Editing an antibody Fv against a MarR family regulator

The surface this binder covers is mostly helical, with charged side chains interspersed among a few nonpolar ones. It belongs to a DNA-binding transcriptional regulator of the MarR family from Alphaproteobacteria. The binder is an antibody Fv, with VH and VL each numbered sequentially. Every structure and outcome here is a prediction, with no measured affinity behind it.

Target sequence: MKTGLRRRQKGERATSMMDNALRDSPPPDATGFDPHDWPFFWMTQAVGRYLQRLETALKRVELDVSRWRVLMCLKDGQATSVSEIAELAIVKLPTMTKIVQRMQADGLVTCEARASDGRVTEVSLTERGLAARQEAWTIANKLYVQAFRTIAADDKQRLNRLMESIFNNLSEW

Starting design: VH: QVQLKQSGPGLVQPSQSLSITCTVSGFSLADSSIHWVRQSPGKGLEWLGVIWPEGDTDYNTPFTSRLSINKDNSKSQVFFKMNSLQSNDTAIYYCARYSLRRGLPLKYWGQGTLVTVSA VL: DILLTQSPVILSVSPGERVSFSCRASQSVLILLHWYQQRTNGSPRLLIKYGKELNDGIPSRFSGSGSGTDFTLSINSVESEDIADYYCQQSLYIPLTFGAGTKLELK

This is the structural model for those sequences.
């Protein structure tokens, strides 16, 4: 007998508060835990698979995820400091410096000291870098289309809202 | 030193299959793509397809139903197979290496395999 | 598919003359346009990559220019060994496409 509705929520408020407290917290031990019921399991699996596919596909154009992130942070005809790129890509400055130096060696970017402050290194996209960015965008877009092919636009918007809420909830940890 | 050497038959009967092996040296197939191009008097240079480093393929639209490209990374060999050949498939078939690194697109070409499809 | 239109079909020149080959793309290929030389019975030989970069071992009399849709290959002073067919090729979009070629011949 089912139906709708009703269900069970109002008449079980006191019991529901106890049940919710138990469900909102990890069980005292791992007995009976099913990873498929844990949203972080699917978040980790989906992101992990996405990154693995992207890294593999970027090999077609001799790129990797690190270089792709830098290319996406740079704007046509503008210089961007290495520290700003590191901040946008959420990468530590020493690591970003190494990535950018290698990209310059490959002809994708140029690096120059800022005239007003020689301690600042500014990065600009070369013509080859623009072409590489376009090739990488085509790859990333195909992967995006494949990943969301069965997912309606409203569900994608809902996913964005849920993920942002989780992100904000964790900022107080 | 980068080299691509091709082997395969030069004379093929109508409706038969063409098989060409491209054996590479001086680089790893796990890190480079191999492209296939043919050249005929009627259509000039015509790109046929590619096998990517990870093993996926893309074929030019007219050939999707009859072209198959495979490889064996451990043997450094790429296998080109095209079915149902007709007289207008008479051409020189090339394998070539493409890479963006240091701006070396299709720099290294095999010697070519002349394929004649008898009428 | 990106159409590459080469002109002229045939260039007839005397040794020592400057010659130019034209390649026009049906839409922008950025700088991902390359030039090849093919001598009789030879495989294509890469001359110019990325519109203007001279490939290793190519004589300095060869040069390239252009970006987007209009590209030019030039030979500053033609030599007899330059008798060949010349092709442009774009690599931005799959399928890769080639121009129909320009034949260079000496008078």
């Amino acid at each position: 007998m089912k139906t709708g509705l009703r269900r069970r929520q109002k008449g079980e408020r006191a019991t529901s508060m106890m049940d919710n407290a138990l469900r909102d917290s990890p069980p005292p031990d791992a007995t009976g835990f099913d990873p498929h019921d844990w949203p972080f399991f699917w978040m980790t699996q989906a992101v992990g698979r996405y990154l693995q596919r992207l890294e593999t596909a970027l090999k077609r154009v001799e790129l990797d995820v690190s270089r792709w992130r830098v290319l996406m942070c740079l704007k046509d005809g503008q210089a961007t400091s290495v520290s700003e790129i590191a901040e946008l890509a959420i990468v530590k400055l020493p690591t970003m410096t190494k990535i950018v130096q290698r990209m310059q060696a490959d002809g994708l970017v140029t690096c120059e000291a800022r005239a007003s402050d020689g301690r600042v290194t500014e990065v600009s996209l070369t013509e080859r870098g623009l072409a590489a960015r376009q090739e990488a965008w085509t790859i990333a877009n195909k992967l995006y289309v494949q990943a969301f092919r069965t997912i309606a636009a409203d569900d994608k918007q809902r996913l964005n809202r849920l993920m942002e809420s989780i992100f904000n909830n964790l900022s107080e940890w | 030193q980068v080299q691509l050497k091709q082997s395969g038959p030069g004379l093929v009967q109508p409706s038969q299959s063409l098989s060409i092996t491209c054996t590479v040296s001086g680089f790893s197939l796990a890190d480079s793509s191999i492209h296939w191009v043919r050249q005929s008097p009627g259509k000039g240079l015509e790109w046929l397809g590619v096998i990517w480093p990870e093993g996926d393929t893309d074929y030019n639209t007219p050939f999707t139903s009859r072209l198959s490209i495979n490889k064996d990374n451990s043997k450094s060999q790429v296998f080109f197979k095209m079915n149902s050949l007709q007289s207008n498939d008479t051409a020189i078939y090339y394998c070539a290496r493409y890479s963006l690194r240091r701006g070396l697109p299709l720099k290294y070409w095999g010697q070519g395999t002349l394929v004649t499809v008898s009428a | 598919d990106i159409l590459l239109t080469q002109s002229p079909v045939i260039l007839s020149v005397s040794p020592g003359e400057r010659v130019s080959f034209s390649c026009r793309a049906s839409q922008s290929v950025l700088i991902l346009l390359h030039w090849y030389q093919q001598r009789t019975n030879g495989s294509p030989r890469l001359l110019i990559k990325y519109g203007k970069e001279l490939n290793d071992g190519i004589p300095s009399r060869f040069s390239g220019s252009g970006s987007g849709t209009d590209f030019t290959l030039s030979i500053n002073s033609v030599e007899s060994e330059d008798i060949a067919d010349y092709y442009c090729q774009q690599s931005l979009y799959i399928p890769l496409t080639f121009g129909a070629g320009t034949k260079l011949e000496l008078k």

The starting design is the current lead until a trial improves on it, and only the edits from improving trials are carried forward.

Trial 1 puts phenylalanine in place of VH Glu54 and histidine in place of VH Ser99. The pair is predicted to be harmful. Glu54 lies against target Thr56 and forms a salt bridge with target Arg60, while Ser99 only grazes target Glu62. The variant cannot be placed reliably on the target. Losing the charge pair is a plausible cause, though either edit could be responsible.

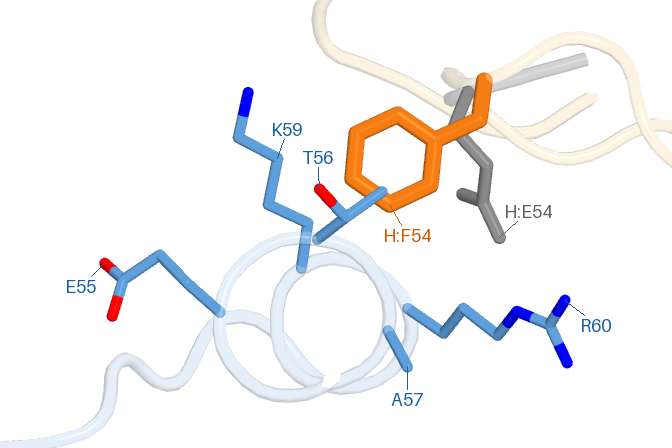
Phenylalanine in place of VH Glu54 near target Thr56 and Arg60, laid onto the earlier pose, with the old side chain gray, the new one orange and target residues blue. Only one of the repeated predictions is pictured each time, with dashes for its possible hydrogen bonds; the description keeps to bonds found in a majority of the models.

Trial 2, valine in place of VL Ile31, is predicted to be harmful. In CDR-L1, isoleucine rests against target Glu127 and Arg128, and with valine the binding position becomes uncertain. Long charged side chains have nonpolar stems, and valine, one carbon shorter than isoleucine, may cover them less well.

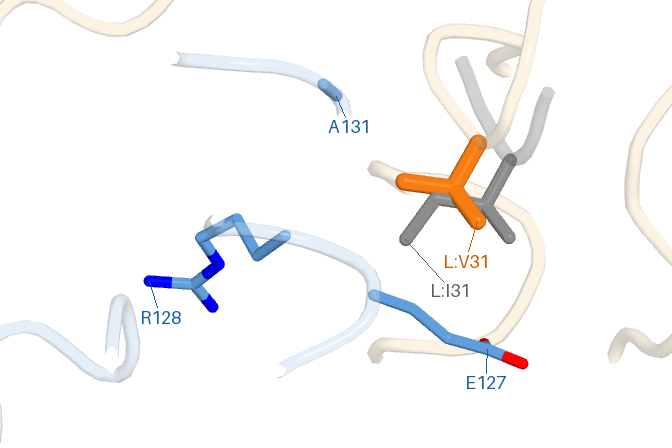
Valine in place of VL Ile31, beside target Glu127, Arg128 and Ala131.

In trial 3, phenylalanine in place of VH Leu100 is predicted to be harmful. This CDR-H3 leucine hydrogen-bonds to target Glu62 through its backbone, and the variant has no dependable pose. Phenylalanine has the same backbone atoms, so the trouble may lie in fitting its rigid ring.

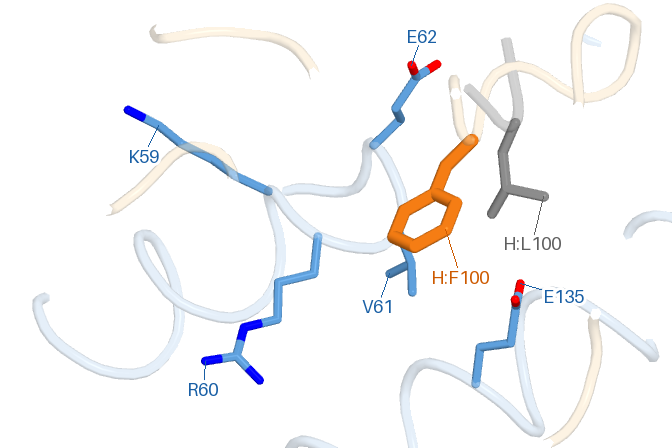
Phenylalanine in place of VH Leu100, near target Arg60, Val61 and Glu62.

Trial 4 tries asparagine in place of VH Ser33, which is predicted to be helpful. Serine in CDR-H1 makes no lasting contact, whereas asparagine hydrogen-bonds to the backbone of target Arg60. Its slightly longer polar side chain appears to span a gap that serine cannot. Asn33 joins the current lead.

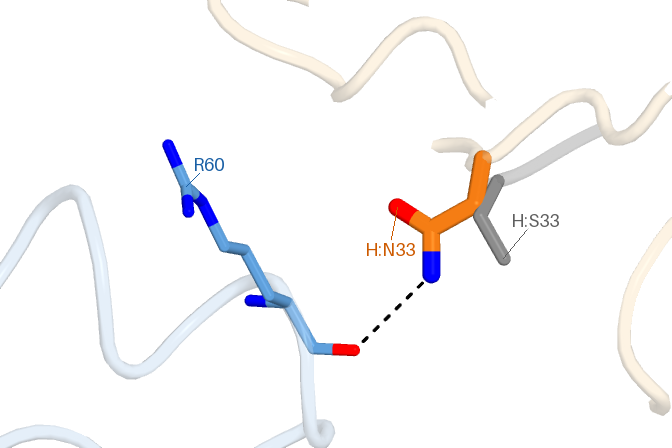
Asparagine in place of VH Ser33, beside target Arg60.

Trial 5 combines phenylalanine in place of VH Pro53 with isoleucine in place of VL Leu30. Together they are predicted to be helpful. Proline has no stable contact, but the new CDR-H2 ring lies across target Thr56, Lys59 and Arg60. Ile30 keeps leucine's contacts with target Ala131 and Gln134 and adds Leu130. Elsewhere, VL Tyr93 engages target Gln134, while VL Lys52 loses its salt bridge to target Glu127. Broader packing probably outweighs that loss, and both edits stay.

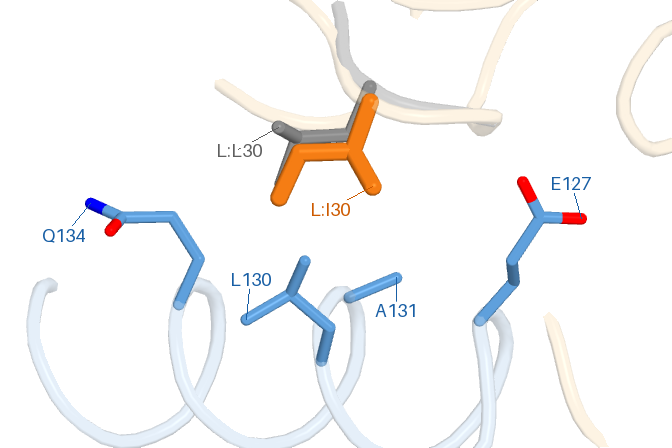
Isoleucine in place of VL Leu30, among target Leu130, Ala131 and Gln134.

Trial 6 brings tyrosine in place of VH Asn33 and serine in place of VH Arg101, a combination predicted to be very harmful. The model no longer settles on a binding position. Arg101 only brushes target Glu62, so suspicion falls on exchanging the amide that bonds to target Arg60 for a bulky ring, although the effects cannot be separated.

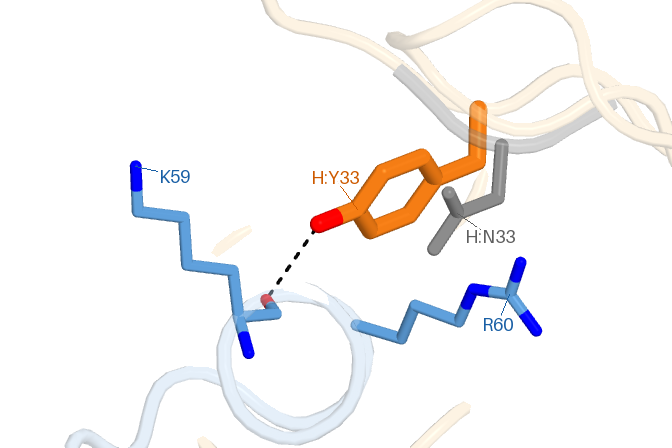
Tyrosine in place of VH Asn33, near target Lys59 and Arg60.

Serine in place of VL Leu32, in trial 7, is predicted to be helpful. Leucine presses against target Ala131 and Glu135, which serine hardly reaches. However, VL Leu92 now meets target Ala131, and the backbone of VH Arg102 hydrogen-bonds to target Arg128. A small polar residue may suit the neighboring glutamate better and let nearby loops settle. The current lead takes Ser32.

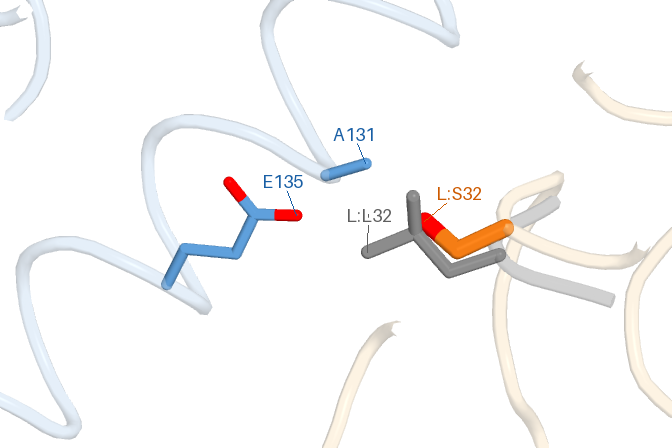
Serine in place of VL Leu32, facing target Ala131 and Glu135.

Trial 8 pairs methionine in place of VH Glu54 with glutamine in place of VH Arg102. This is predicted to be very harmful. In the current lead, Glu54 pairs with target Arg60, and Arg102 makes backbone hydrogen bonds to target Glu62 and Arg128. The variant yields no trustworthy complex. As in trial 1, removing the acid at VH 54 accompanies a setback, but again with a second edit present.

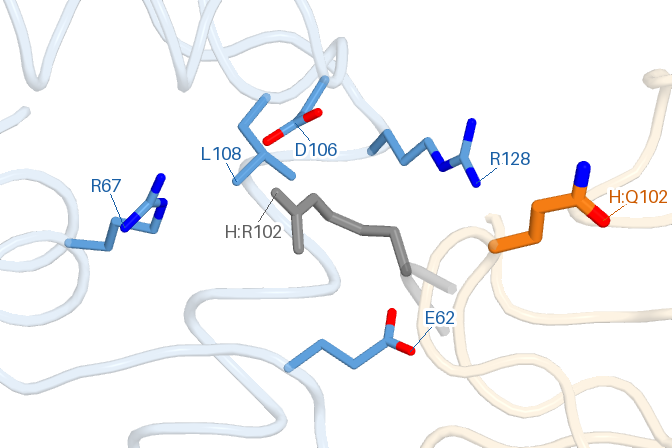
Glutamine in place of VH Arg102, laid onto the earlier pose, near target Glu62, Asp106 and Arg128.

For trial 9, glycine in place of VH Asp56 and tyrosine in place of VH Arg102 are predicted to be harmless, with no real gain. Glycine gives up the salt bridge to target Arg60. Tyrosine preserves arginine's backbone bonds and adds packing against target Glu62, Leu63 and Asp106. The effects may cancel, or both may be small. Neither edit is kept.

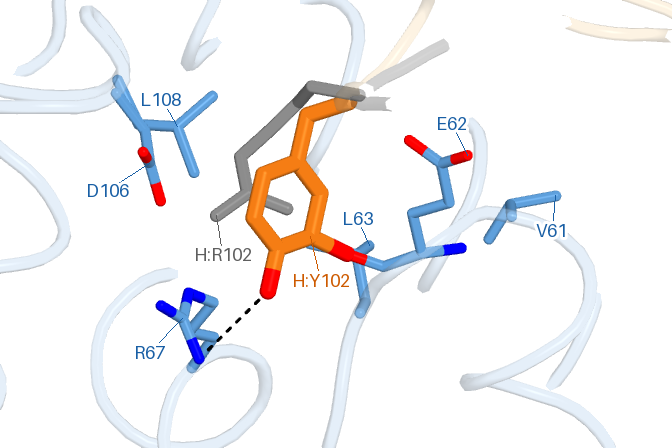
Tyrosine in place of VH Arg102, beside target Glu62, Leu63 and Asp106.

Trial 10 puts proline in place of VH Phe53 and, in VL, methionine in place of Ile31, asparagine in place of Ser91 and valine in place of Leu92. The set is predicted to be very harmful. Proline loses the contact with target Lys59, and methionine the one with target Arg128. Asn91, like serine, scarcely reaches target Glu135. Val92 lets go of target Ala131 but gains a backbone bond to target Thr138. Despite new contacts, including a salt bridge from VH Asp58 to target Arg60, thinner packing at several sites may explain the decline.

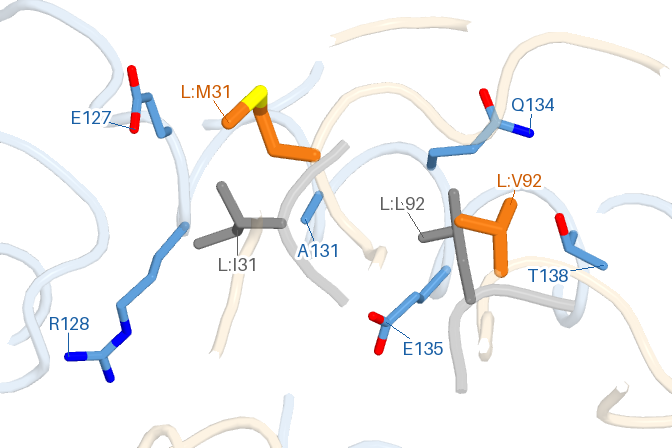
Valine in place of VL Leu92 and methionine in place of VL Ile31, near target Glu127, Arg128, Gln134 and Thr138.

Trial 11 tests threonine in place of VL Ser91 with serine in place of VL Leu92, and the result is predicted to be helpful. In CDR-L3, Thr91 turns a glancing contact with target Glu135 into a hydrogen bond. Ser92 trades leucine's packing on target Ala131 and Gln134 for a backbone bond to Gln134. Target Glu135 also gains a hydrogen bond from VL Ser32 and packing from VH Leu104, while VH Trp52 reaches target Ile139. Hydroxyl groups are good partners for a carboxylate, which may explain the gain. Both edits enter the current lead.

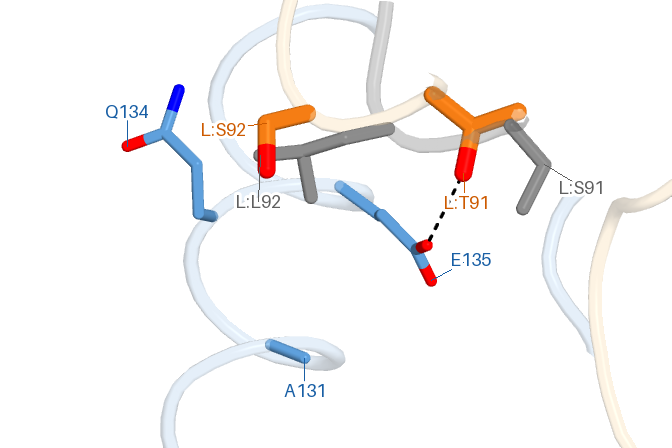
Serine in place of VL Leu92 and threonine in place of VL Ser91, beside target Gln134 and Glu135.

Trial 12 has proline in place of VH Tyr98, leucine in place of VH Arg102, valine in place of VL Asn55 and tryptophan in place of VL Leu96. As a group they are predicted to be helpful. Arg102 by now only skims target Glu62, whereas leucine lies against target Lys59. Trp96 reaches target Ile139, which Leu96 does not. VH Leu104 also meets that isoleucine as VL Ile94 leaves it, and VH Leu100 packs against target Glu62. Added nonpolar contact is a likely benefit. VH 98 and VL 55 have no steady contact before or after, so their contribution is unexplained. All four edits are retained.

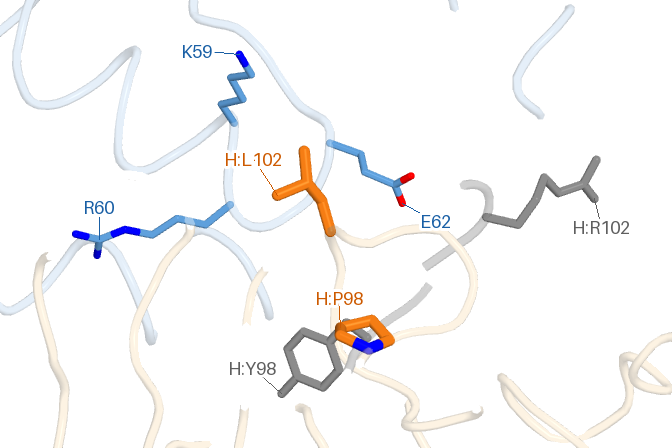
Leucine in place of VH Arg102 and proline in place of VH Tyr98, near target Lys59, Arg60 and Glu62, with the old binder laid onto the new pose.

Glutamate in place of VH Asp56 is trial 13, and it is predicted to be harmless but no better. The charge is unchanged, yet the salt bridge with target Arg60 fades to a faint contact. That bridge seems to contribute little, and Asp56 stays.

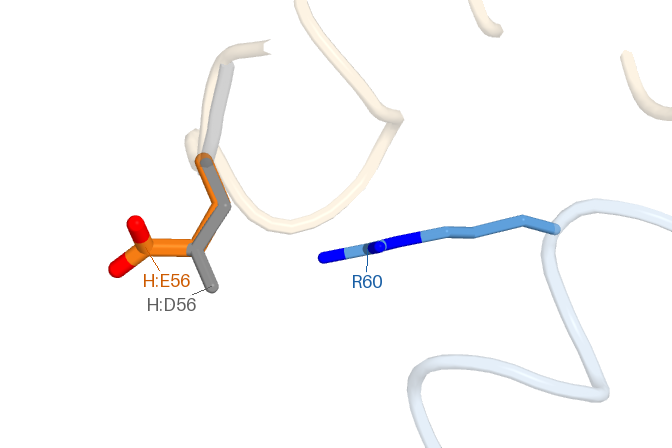
Glutamate in place of VH Asp56, near target Arg60.

Trial 14 uses glycine in place of VH Phe53, valine in place of VH Leu100, isoleucine in place of VL Glu53 and glutamate in place of VL Ser92. The combination is predicted to be very harmful. Glycine abandons the packing on target Thr56, Lys59 and Arg60, and valine hardly reaches target Glu62. Isoleucine cannot keep the salt bridge to target Arg128, and Glu92 loses the backbone bond to target Gln134. The binder shifts, and CDR-H3 exchanges contacts with target Lys59 and Arg60 for new ones with Glu135 and Thr138. With so much disturbed, no single edit can be blamed.

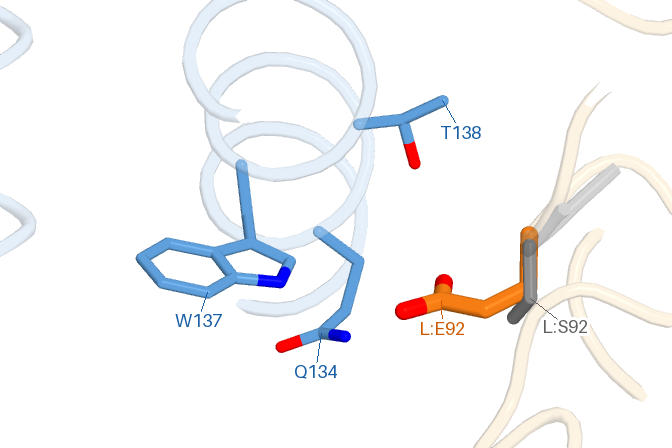
Glutamate in place of VL Ser92, near target Gln134, Trp137 and Thr138, with the old binder laid onto the new pose.

In trial 15, leucine in place of VH Asp56 is predicted to be harmless, leaving the current lead as it is. The salt bridge to target Arg60 again gives way to a marginal contact. Since glutamate and leucine each make little difference alone, this position appears tolerant of both charge and shape.

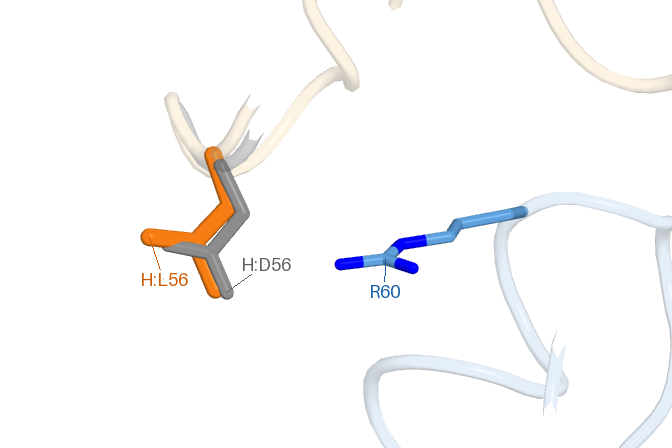
Leucine in place of VH Asp56, near target Arg60.

Trial 16, alanine in place of VL Ser92, is predicted to be harmless, though without benefit, and is not adopted. Alanine keeps the hydrogen bond to target Gln134 because it comes from the binder's backbone. The serine hydroxyl therefore looks dispensable.

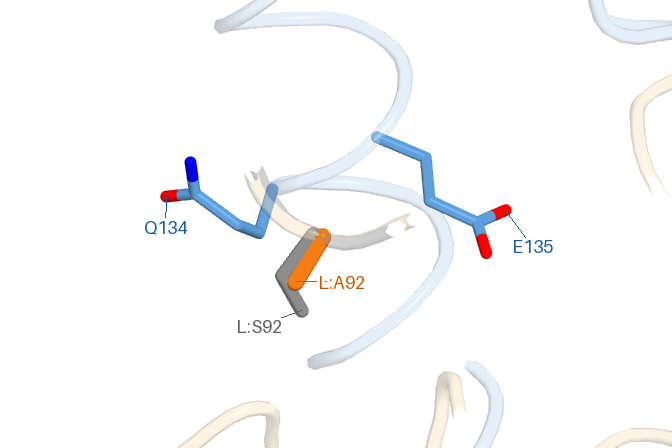
Alanine in place of VL Ser92, beside target Gln134 and Glu135.

Trial 17 sets serine in place of VH Thr57 and glycine in place of VL Tyr50, a pair predicted to be harmful. Ser57 loses threonine's backbone bond to target Lys142. Glycine removes a CDR-L2 tyrosine that lies against target Arg128 and Glu135 and hydrogen-bonds to the latter. VH Leu104 also loses target Val61, Glu135 and Ile139, although VL Ile94 regains Ile139. The missing ring is a plausible cause, but it is not tested alone.

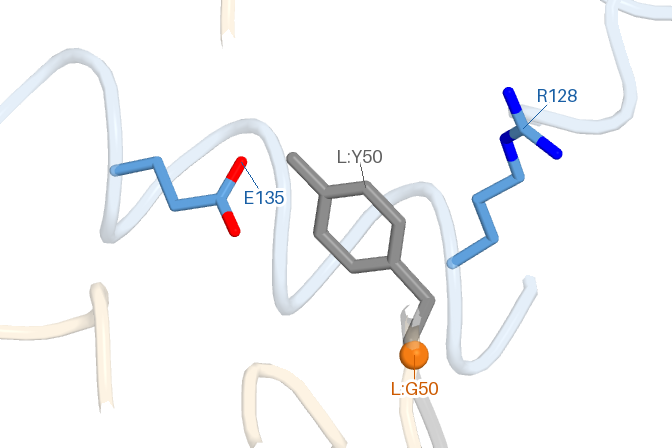
Glycine in place of VL Tyr50, near target Arg128 and Glu135.

The best design is the one from trial 12, predicted to be far better than the start and modelled with a confident interface. It carries Asn33, Phe53, Pro98 and Leu102 in VH, and Ile30, Ser32, Val55, Thr91, Ser92 and Trp96 in VL.

Final design: VH: QVQLKQSGPGLVQPSQSLSITCTVSGFSLADSNIHWVRQSPGKGLEWLGVIWFEGDTDYNTPFTSRLSINKDNSKSQVFFKMNSLQSNDTAIYYCARPSLRLGLPLKYWGQGTLVTVSA VL: DILLTQSPVILSVSPGERVSFSCRASQSVIISLHWYQQRTNGSPRLLIKYGKELVDGIPSRFSGSGSGTDFTLSINSVESEDIADYYCQQTSYIPWTFGAGTKLELK

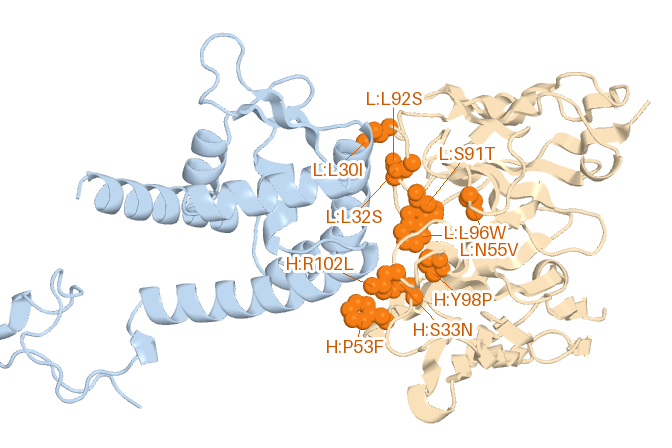
The whole final complex, with the target pale blue, the binder pale orange and the side chains that differ from the start as orange spheres.

Around target Arg60, the predictions favor asparagine at VH 33 to bond with the target backbone, aromatic rings at VH 52 and 53, and glutamate at VH 54, while the acid at VH 56 is optional. Around target Glu135, they favor the hydroxyls of VL Ser32, Tyr50 and Thr91, with serine or alanine at VL 92 beside target Gln134. Nonpolar side chains cover much of the rest: VL Ile30 and Ile31 along the target helix from Glu127 to Gln134, VH Leu102 on target Lys59, and VH Leu104 and VL Trp96 on target Ile139. Salt bridges from VL Glu53 to target Arg128 and from VH Asp58 to target Lys142 complete the modelled interface.

The predictions argue most directly against valine at VL 31, phenylalanine at VH 100 and a return to leucine at VL 32. With less certainty, because these edits come in groups, they also discourage a large ring at VH 33, losing the acid at VH 54, and removing the rings at VH 53 or VL 50.